Biochemist: The starting design is a 75-residue minibinder against bacterial alkyl hydroperoxide reductase C.

Target: MSLHLGDTAPDFEADTTEGRINFHDWIGDGWAVLFSHPADFTPVCTTELGETARLKDEFAKRQCKVIAVSVDSVEDHKAWSGDIEETQGRAVNFPIIGDENRKVAQLYDMLHPGEDDSSTVRSVFLIDPNKKGY

Starting binder: PDPSILPRIRIENASDAAIIEKFKLTLAFLLEVIDDTIEAGGDDREEVDAVATGDDVEALRRRMEAYLRRRRARR

Predicted starting complex, target first:
Amino acid sequence: MSLHLGDTAPDFEADTTEGRINFHDWIGDGWAVLFSHPADFTPVCTTELGETARLKDEFAKRQCKVIAVSVDSVEDHKAWSGDIEETQGRAVNFPIIGDENRKVAQLYDMLHPGEDDSSTVRSVFLIDPNKKGY
Amino acid sequence: PDPSILPRIRIENASDAAIIEKFKLTLAFLLEVIDDTIEAGGDDREEVDAVATGDDVEALRRRMEAYLRRRRARR
Repeated sequence: MSLHLGDTAPDFEADTTEGRINFHDWIGDGWAVLFSHPADFTPVCTTELGETARLKDEFAKRQCKVIAVSVDSVEDHKAWSGDIEETQGRAVNFPIIGDENRKVAQLYDMLHPGEDDSSTVRSVFLIDPNKKGY
Repeated sequence: PDPSILPRIRIENASDAAIIEKFKLTLAFLLEVIDDTIEAGGDDREEVDAVATGDDVEALRRRMEAYLRRRRARR
């Protein structure tokens, strides 16, 4: 499914490092950033999540929540969080979706259409308070 | 042909710093978009989508700068 500008961002249920969520309920009345990363335990993704953790308070000032997704398990995400804290100097302070069944990745068209569709592309989505994709 | 495009995307060491810089610029840009939407009441969805689709760092920088220039001119 393709997400068009101004369409309602797809709702879903997913397990995260902070528990199971219903996405629209989790967002609440504010904004959200949803971003995908290809794989846990890689140097680039570790840096990306560390930067996100560093900026979380800036997003929170604007009533914007941040959430990440990859096809890795929630248990992998939790184990990976230790590496992120060691290398980036900041604990992961936002949820990471374990999208092992690629449900979220398919809803947001995050999978490569080519040969290697086992991981997500790097996608960043901004979702406004009316649950519309930006 | 298509190998010239694909090999450039697959050069991991050459792109790691660029990927990280692009991500940092994207996050900073989204903070600006939220502020602008709240203050101006405008709808810049098309420009934000184009920036957030993962173009290279120089393209991202250009789009961000163009957006900021338009924002200042349209106060």

How does it sit?

Structural biologist: The binder's first helix lays Phe23, Leu27, Leu30, Leu31 and Ile34 across a largely hydrophobic target surface including Phe35, Phe59, Val124 and Leu126. Binder Asp35 and Arg45 form salt bridges with target Arg62 and Asp128. All structures and binding effects here are computed, not measured.

Biochemist: Is E46M a gain, a loss or neutral for binding?

Structural biologist: A predicted gain, making it the current lead. Loop residue Glu46 touches target Leu5, whereas methionine finds no stable partner. The benefit may come from a shifted pose, which sheds contacts around target Tyr134 but brings binder Asp2 and Pro3 against target Thr8, Ala9 and Asn130.

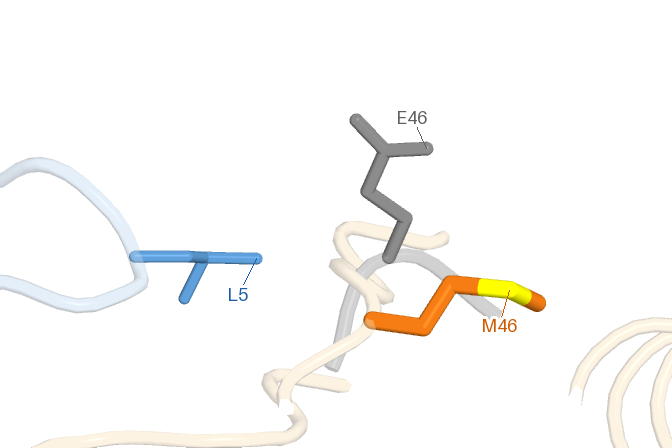
E46M beside target Leu5, with the old side chain gray, the new one orange and target residues blue. Each close-up shows one of several predicted models, with close polar atoms joined by dashes; a bond that most other predictions lack is treated as absent in the text.

Biochemist: True or false: relative to the current lead, R45H favors binding.

Structural biologist: False; predicted binding is about the same, so the lead stays. Histidine gives up this loop's salt bridge to target Asp128 and hydrogen bond to Asn130, suggesting that both are dispensable.

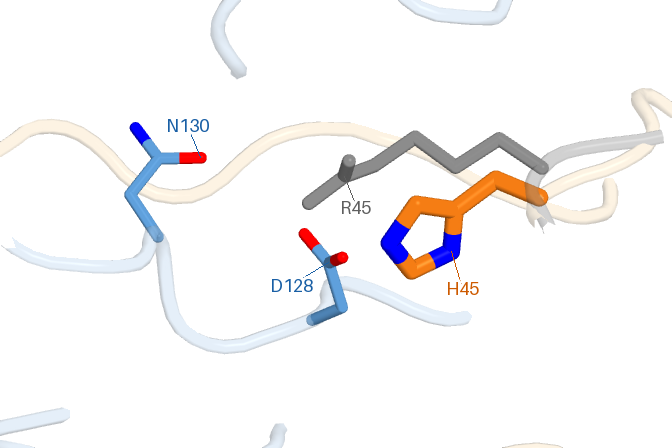
R45H with target Asp128 and Asn130.

Biochemist: What does L31K do to affinity?

Structural biologist: It sharply reduces predicted affinity. On the binder's helix, Leu31 rests against target Glu58, Phe59 and Arg62. With lysine, no reliable pose emerges, perhaps because a positive charge suits neither the aromatic ring nor the arginine.

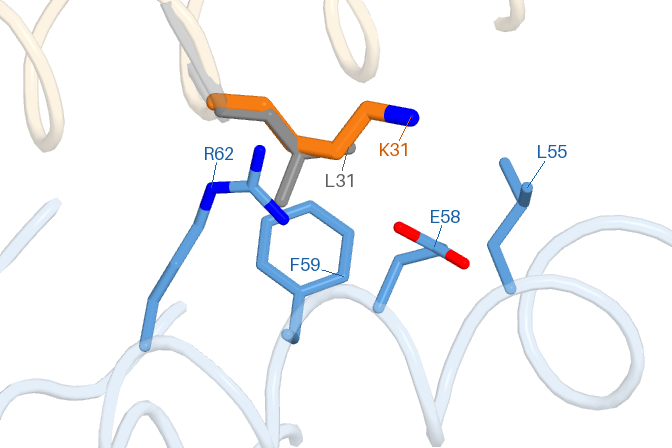
L31K with target Leu55, Glu58, Phe59 and Arg62.

Biochemist: Could F23A boost binding?

Structural biologist: No, a large drop is predicted. The helix's Phe23 reaches target Phe35, Glu48 and Val124, while alanine meets Thr47, Glu48 and Glu51 in a different pose. The ring probably provides an anchor that a methyl group cannot.

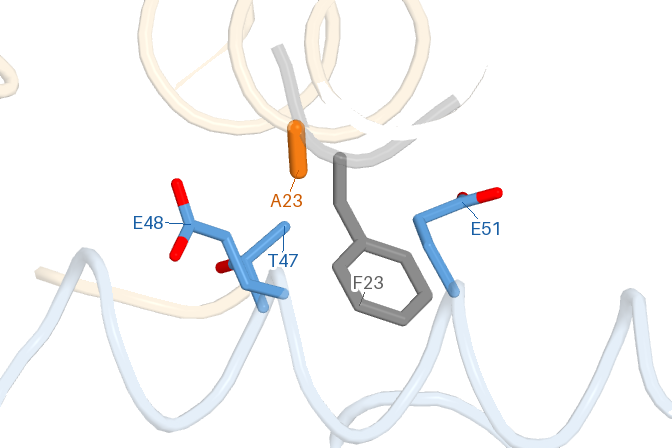
F23A with target Thr47, Glu48 and Glu51, the old binder overlaid on the new pose.

Biochemist: How would you label I11S with R45V: gain, loss or neutral?

Structural biologist: A predicted loss. Strand position 11 loses its backbone hydrogen bond to target Arg122, and Val45 trades arginine's polar links for packing against target Trp31 and Tyr134. The pose shifts and N-terminal contacts break, but either mutation could be responsible.

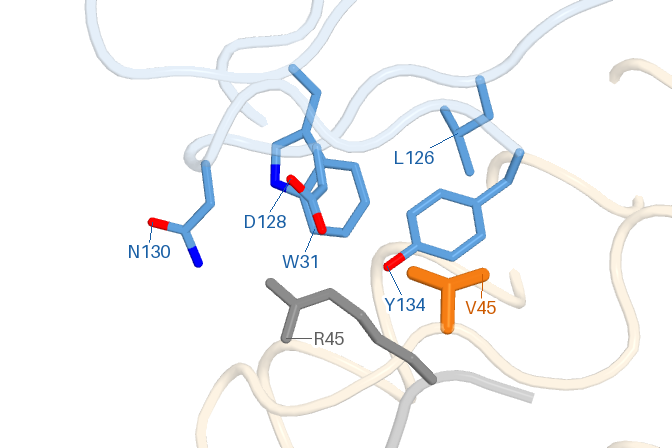
R45V with target Trp31, Leu126, Asp128, Asn130 and Tyr134.

Biochemist: True or false: L31S favors binding.

Structural biologist: False; it is expected to disfavor binding strongly, and the binder cannot be placed with confidence. Since small, neutral serine fails like lysine, the likely shared problem is losing leucine's hydrophobic packing around target Phe59.

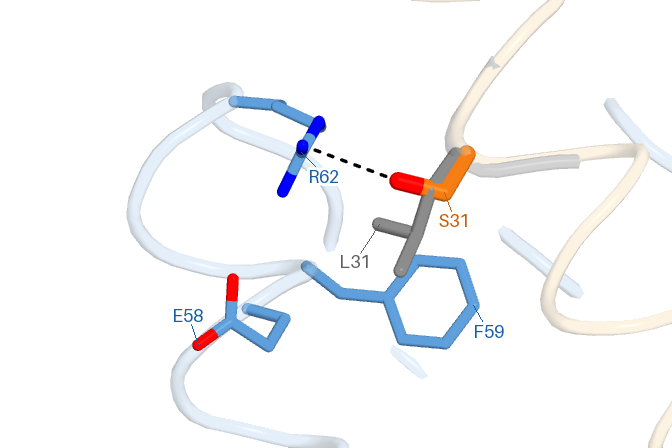
L31S with target Glu58, Phe59 and Arg62.

Biochemist: How does I19M affect affinity?

Structural biologist: It leaves computed affinity about level and is not kept. Both hydrophobic side chains reach target Val44 and Arg122 from the helix, so they appear interchangeable.

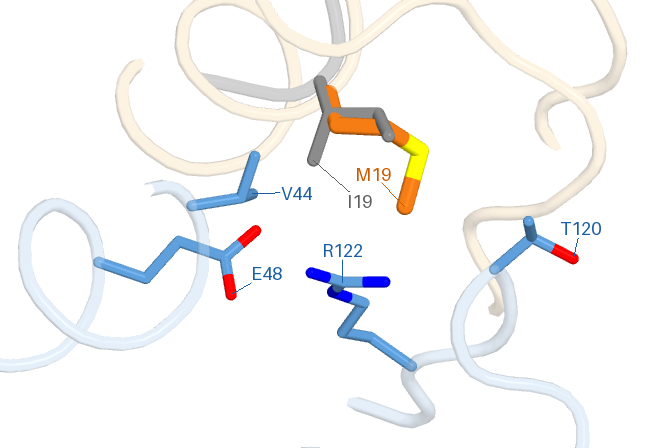
I19M with target Val44, Glu48, Thr120 and Arg122.

Biochemist: Could D16I with T26M strengthen binding?

Structural biologist: No, modelled binding weakens. These helix positions keep their respective target partners, Val44 and Val124, but binder Phe23 loses touch with Val124. The longer methionine might crowd it, though neither mutation is examined alone.

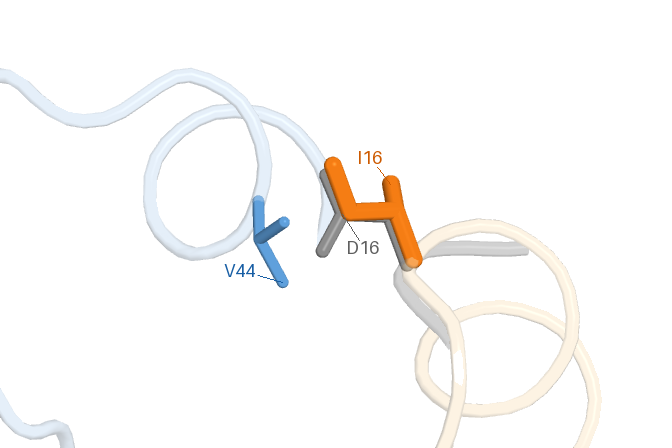
D16I beside target Val44.

Biochemist: Gain, loss or neutral for D2K, I9Y and F23Y together?

Structural biologist: A computed loss. Lys2 lets go of target Thr8 and Asn130. Binder Tyr9 exchanges a backbone hydrogen bond to target Val124 for contacts around Phe41 and Asp83. Binder Tyr23 also leaves Val124 and hydrogen-bonds to target Thr52. The pose shifts, and the new contacts apparently cannot make up for the disturbed strand pairing.

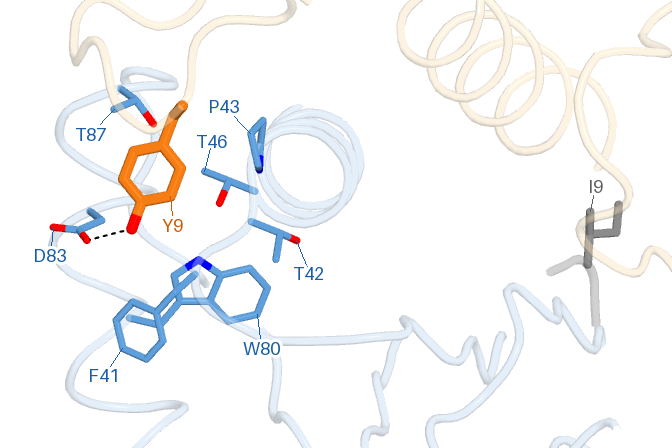
I9Y with target residues including Phe41, Thr42, Asp83 and Thr87, the old binder overlaid on the new pose.

Biochemist: True or false: D16I with R45S improves binding.

Structural biologist: False; the prediction is far worse, with no trustworthy pose. In the lead, Asp16 touches target Val44 and Arg45 holds target Asp128 and Asn130. Histidine at 45 drops those links harmlessly, so contacts alone do not explain this.

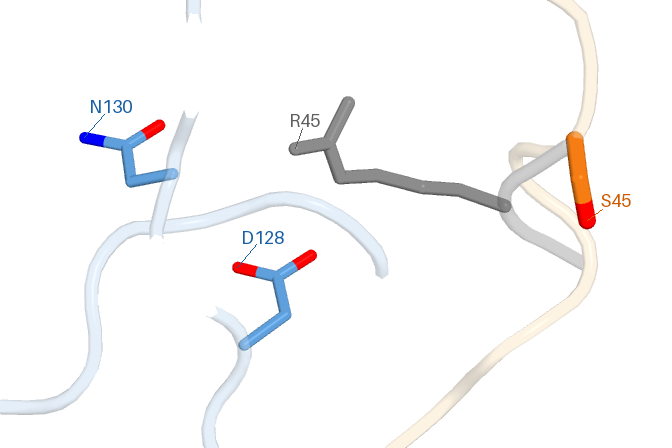
R45S with target Asp128 and Asn130.

Biochemist: What happens to affinity with D2G?

Structural biologist: Predicted affinity hardly moves, and the lead stands. Binder Asp2 touches target Thr8 and makes a backbone hydrogen bond with Asn130, while glycine only grazes both. This loop side chain seems to matter little.

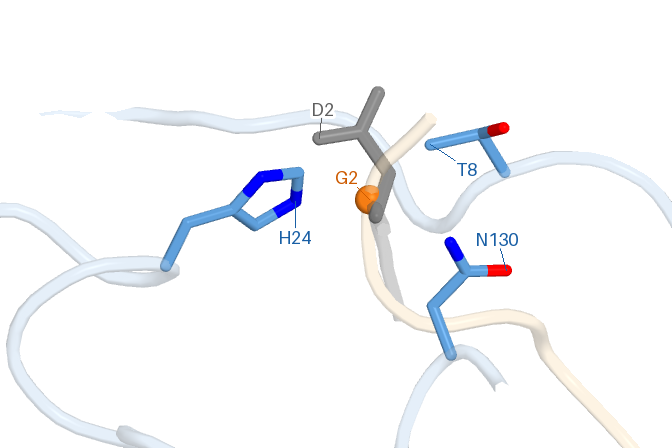
D2G with target Thr8, His24 and Asn130.

Biochemist: Could P3A, I5L and I34K together boost binding?

Structural biologist: No, predicted binding falls steeply, leaving no dependable pose. In the lead, Pro3 meets target His24 and Ile127, Ile5 meets target Tyr108 and Phe125, and Ile34 nestles among target Trp31, Phe59 and Leu126. Burying lysine there is a plausible cause, but the other mutations may contribute.

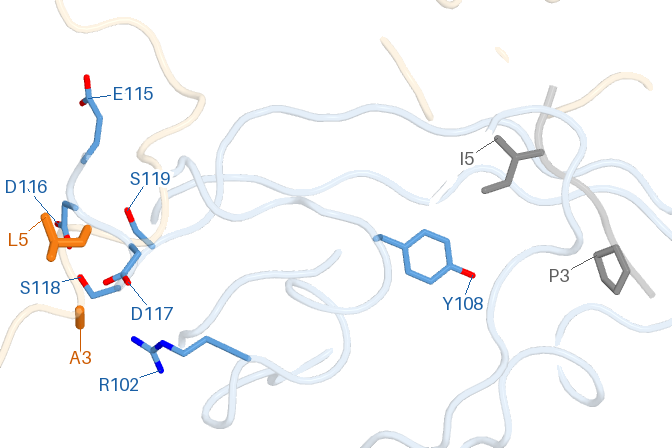
I5L and P3A overlaid on the earlier pose, with target residues including Arg102, Tyr108 and Asp116.

Biochemist: Is D2G with V48F a gain, a loss or neutral?

Structural biologist: A predicted gain, and both enter the current lead. Gly2 loosens its hold on target Thr8 and Asn130, while position 48, on the second strand, only brushes target Leu5 before and after. D2G alone is neutral, which points to Phe48 or the combination, but the contacts offer no explanation.

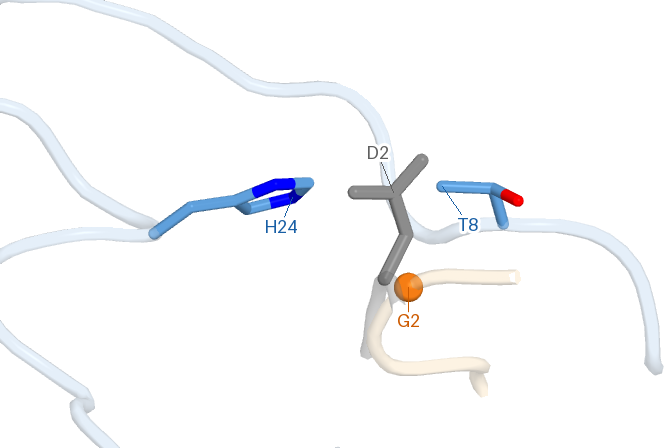
D2G with target Thr8 and His24.

Biochemist: True or false: P7V favors binding.

Structural biologist: True, as modelled, and it is carried forward. Both residues lie against target Leu126 and share a backbone hydrogen bond with it. Valine suits a strand better than proline, which may help nearby binder Leu6 regain contact with target Trp31.

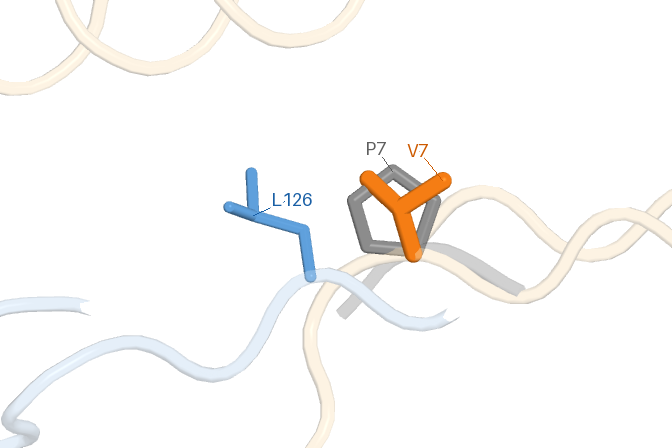
P7V beside target Leu126.

Biochemist: What do I5M, M46E and E47P do to affinity?

Structural biologist: They raise predicted affinity, and all join the lead. Strand residue Met5 keeps isoleucine's contacts with target Leu3, Ala9, Tyr108 and Phe125, leaves Leu5, and adds Asp7 and Pro10. Position 46 still lacks a stable partner, and loop residue Pro47 retains target Leu5 but not Gly6. Binder Arg8 gains a salt bridge to target Asp109. Flexible methionine may fit its pocket better, though the credit cannot be separated.

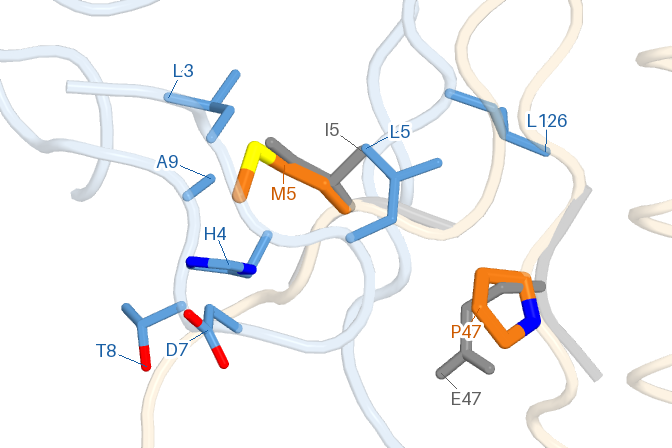
I5M and E47P with target residues including Leu3, Leu5, Asp7 and Ala9.

Biochemist: Could G2Q with L30W tighten binding?

Structural biologist: No, it is expected to weaken. Gln2 adds contact with target Thr8. On the helix, Trp30 keeps target Val33, Phe59 and Leu126 and adds Val124 and Phe125. However, binder Thr26 and Ile34 lose target Val124 and Phe59 respectively, so the bulky ring may displace its neighbors.

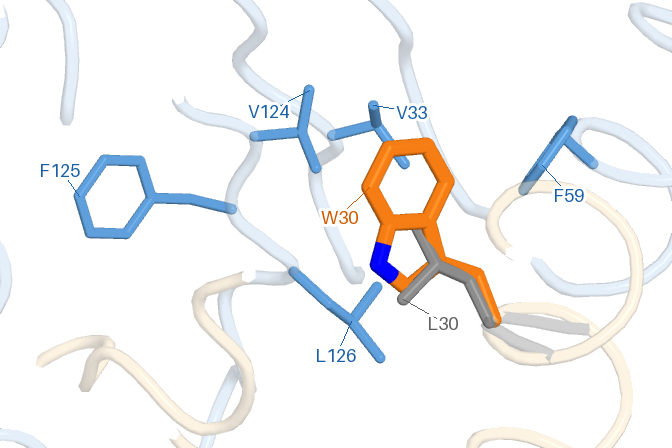
L30W with target Val33, Phe59, Val124, Phe125 and Leu126.

Biochemist: Gain, loss or neutral for M5D, T37L and D49V?

Structural biologist: A predicted loss. Binder Asp5 keeps its backbone hydrogen bonds but loses packing against target Ala9, Pro10, Tyr108 and Phe125. Helix position 37 goes from resting on target Trp31 and Tyr134 to skimming Trp31 and Asp128, while Val49 still meets target Leu5. A charge probably suits methionine's hydrophobic pocket poorly, though that mutation is not isolated.

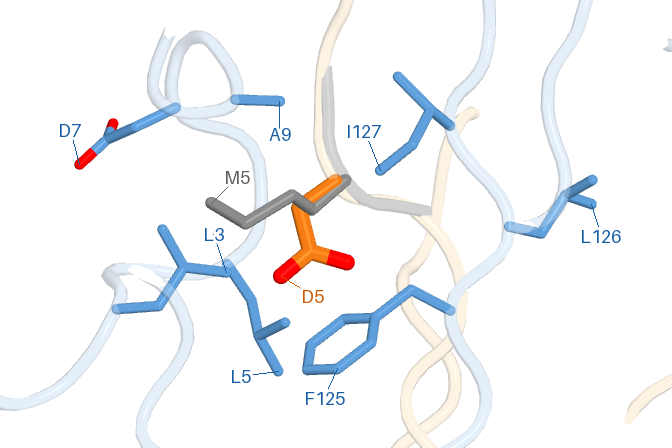
M5D with target residues including Leu3, Leu5, Ala9 and Phe125.

Biochemist: Which design is best overall?

Structural biologist: The one carrying D2G, I5M, P7V, E47P and V48F, with position 46 back to glutamate. It is predicted to bind far better than the start, with a confidently modelled interface.

Final binder: PGPSMLVRIRIENASDAAIIEKFKLTLAFLLEVIDDTIEAGGDDREPFDAVATGDDVEALRRRMEAYLRRRRARR

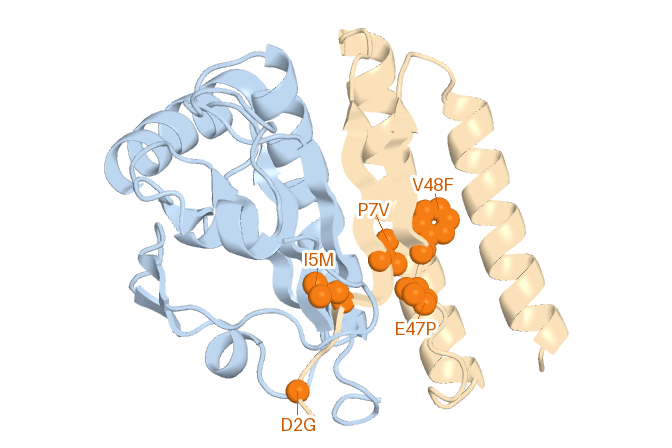
The final complex, with the target pale blue, the binder pale orange and side chains that differ from the start as orange spheres.

Biochemist: So what does this target want from a binder?

Structural biologist: The predictions favor a hydrophobic helix face alongside a strand that pairs with the target's backbone from Arg122 to Asp128. On the helix, they favor phenylalanine at 23 and aliphatic side chains at 27, 30, 31 and 34, around target Phe59 and Leu126; single mutations support this directly at 23 and 31. On the strand, they favor valine over proline at 7, and a hydrophobic residue such as methionine at 5, reaching target Tyr108 and Phe125.

Binder positions 2 and 19 tolerate some change, and 45 accepts histidine, although combinations containing valine or serine there fare worse. The predictions argue against shrinking Phe23 or making position 31 polar and, less certainly, against charge at 5 or 34 and bulky rings at 9 or 30.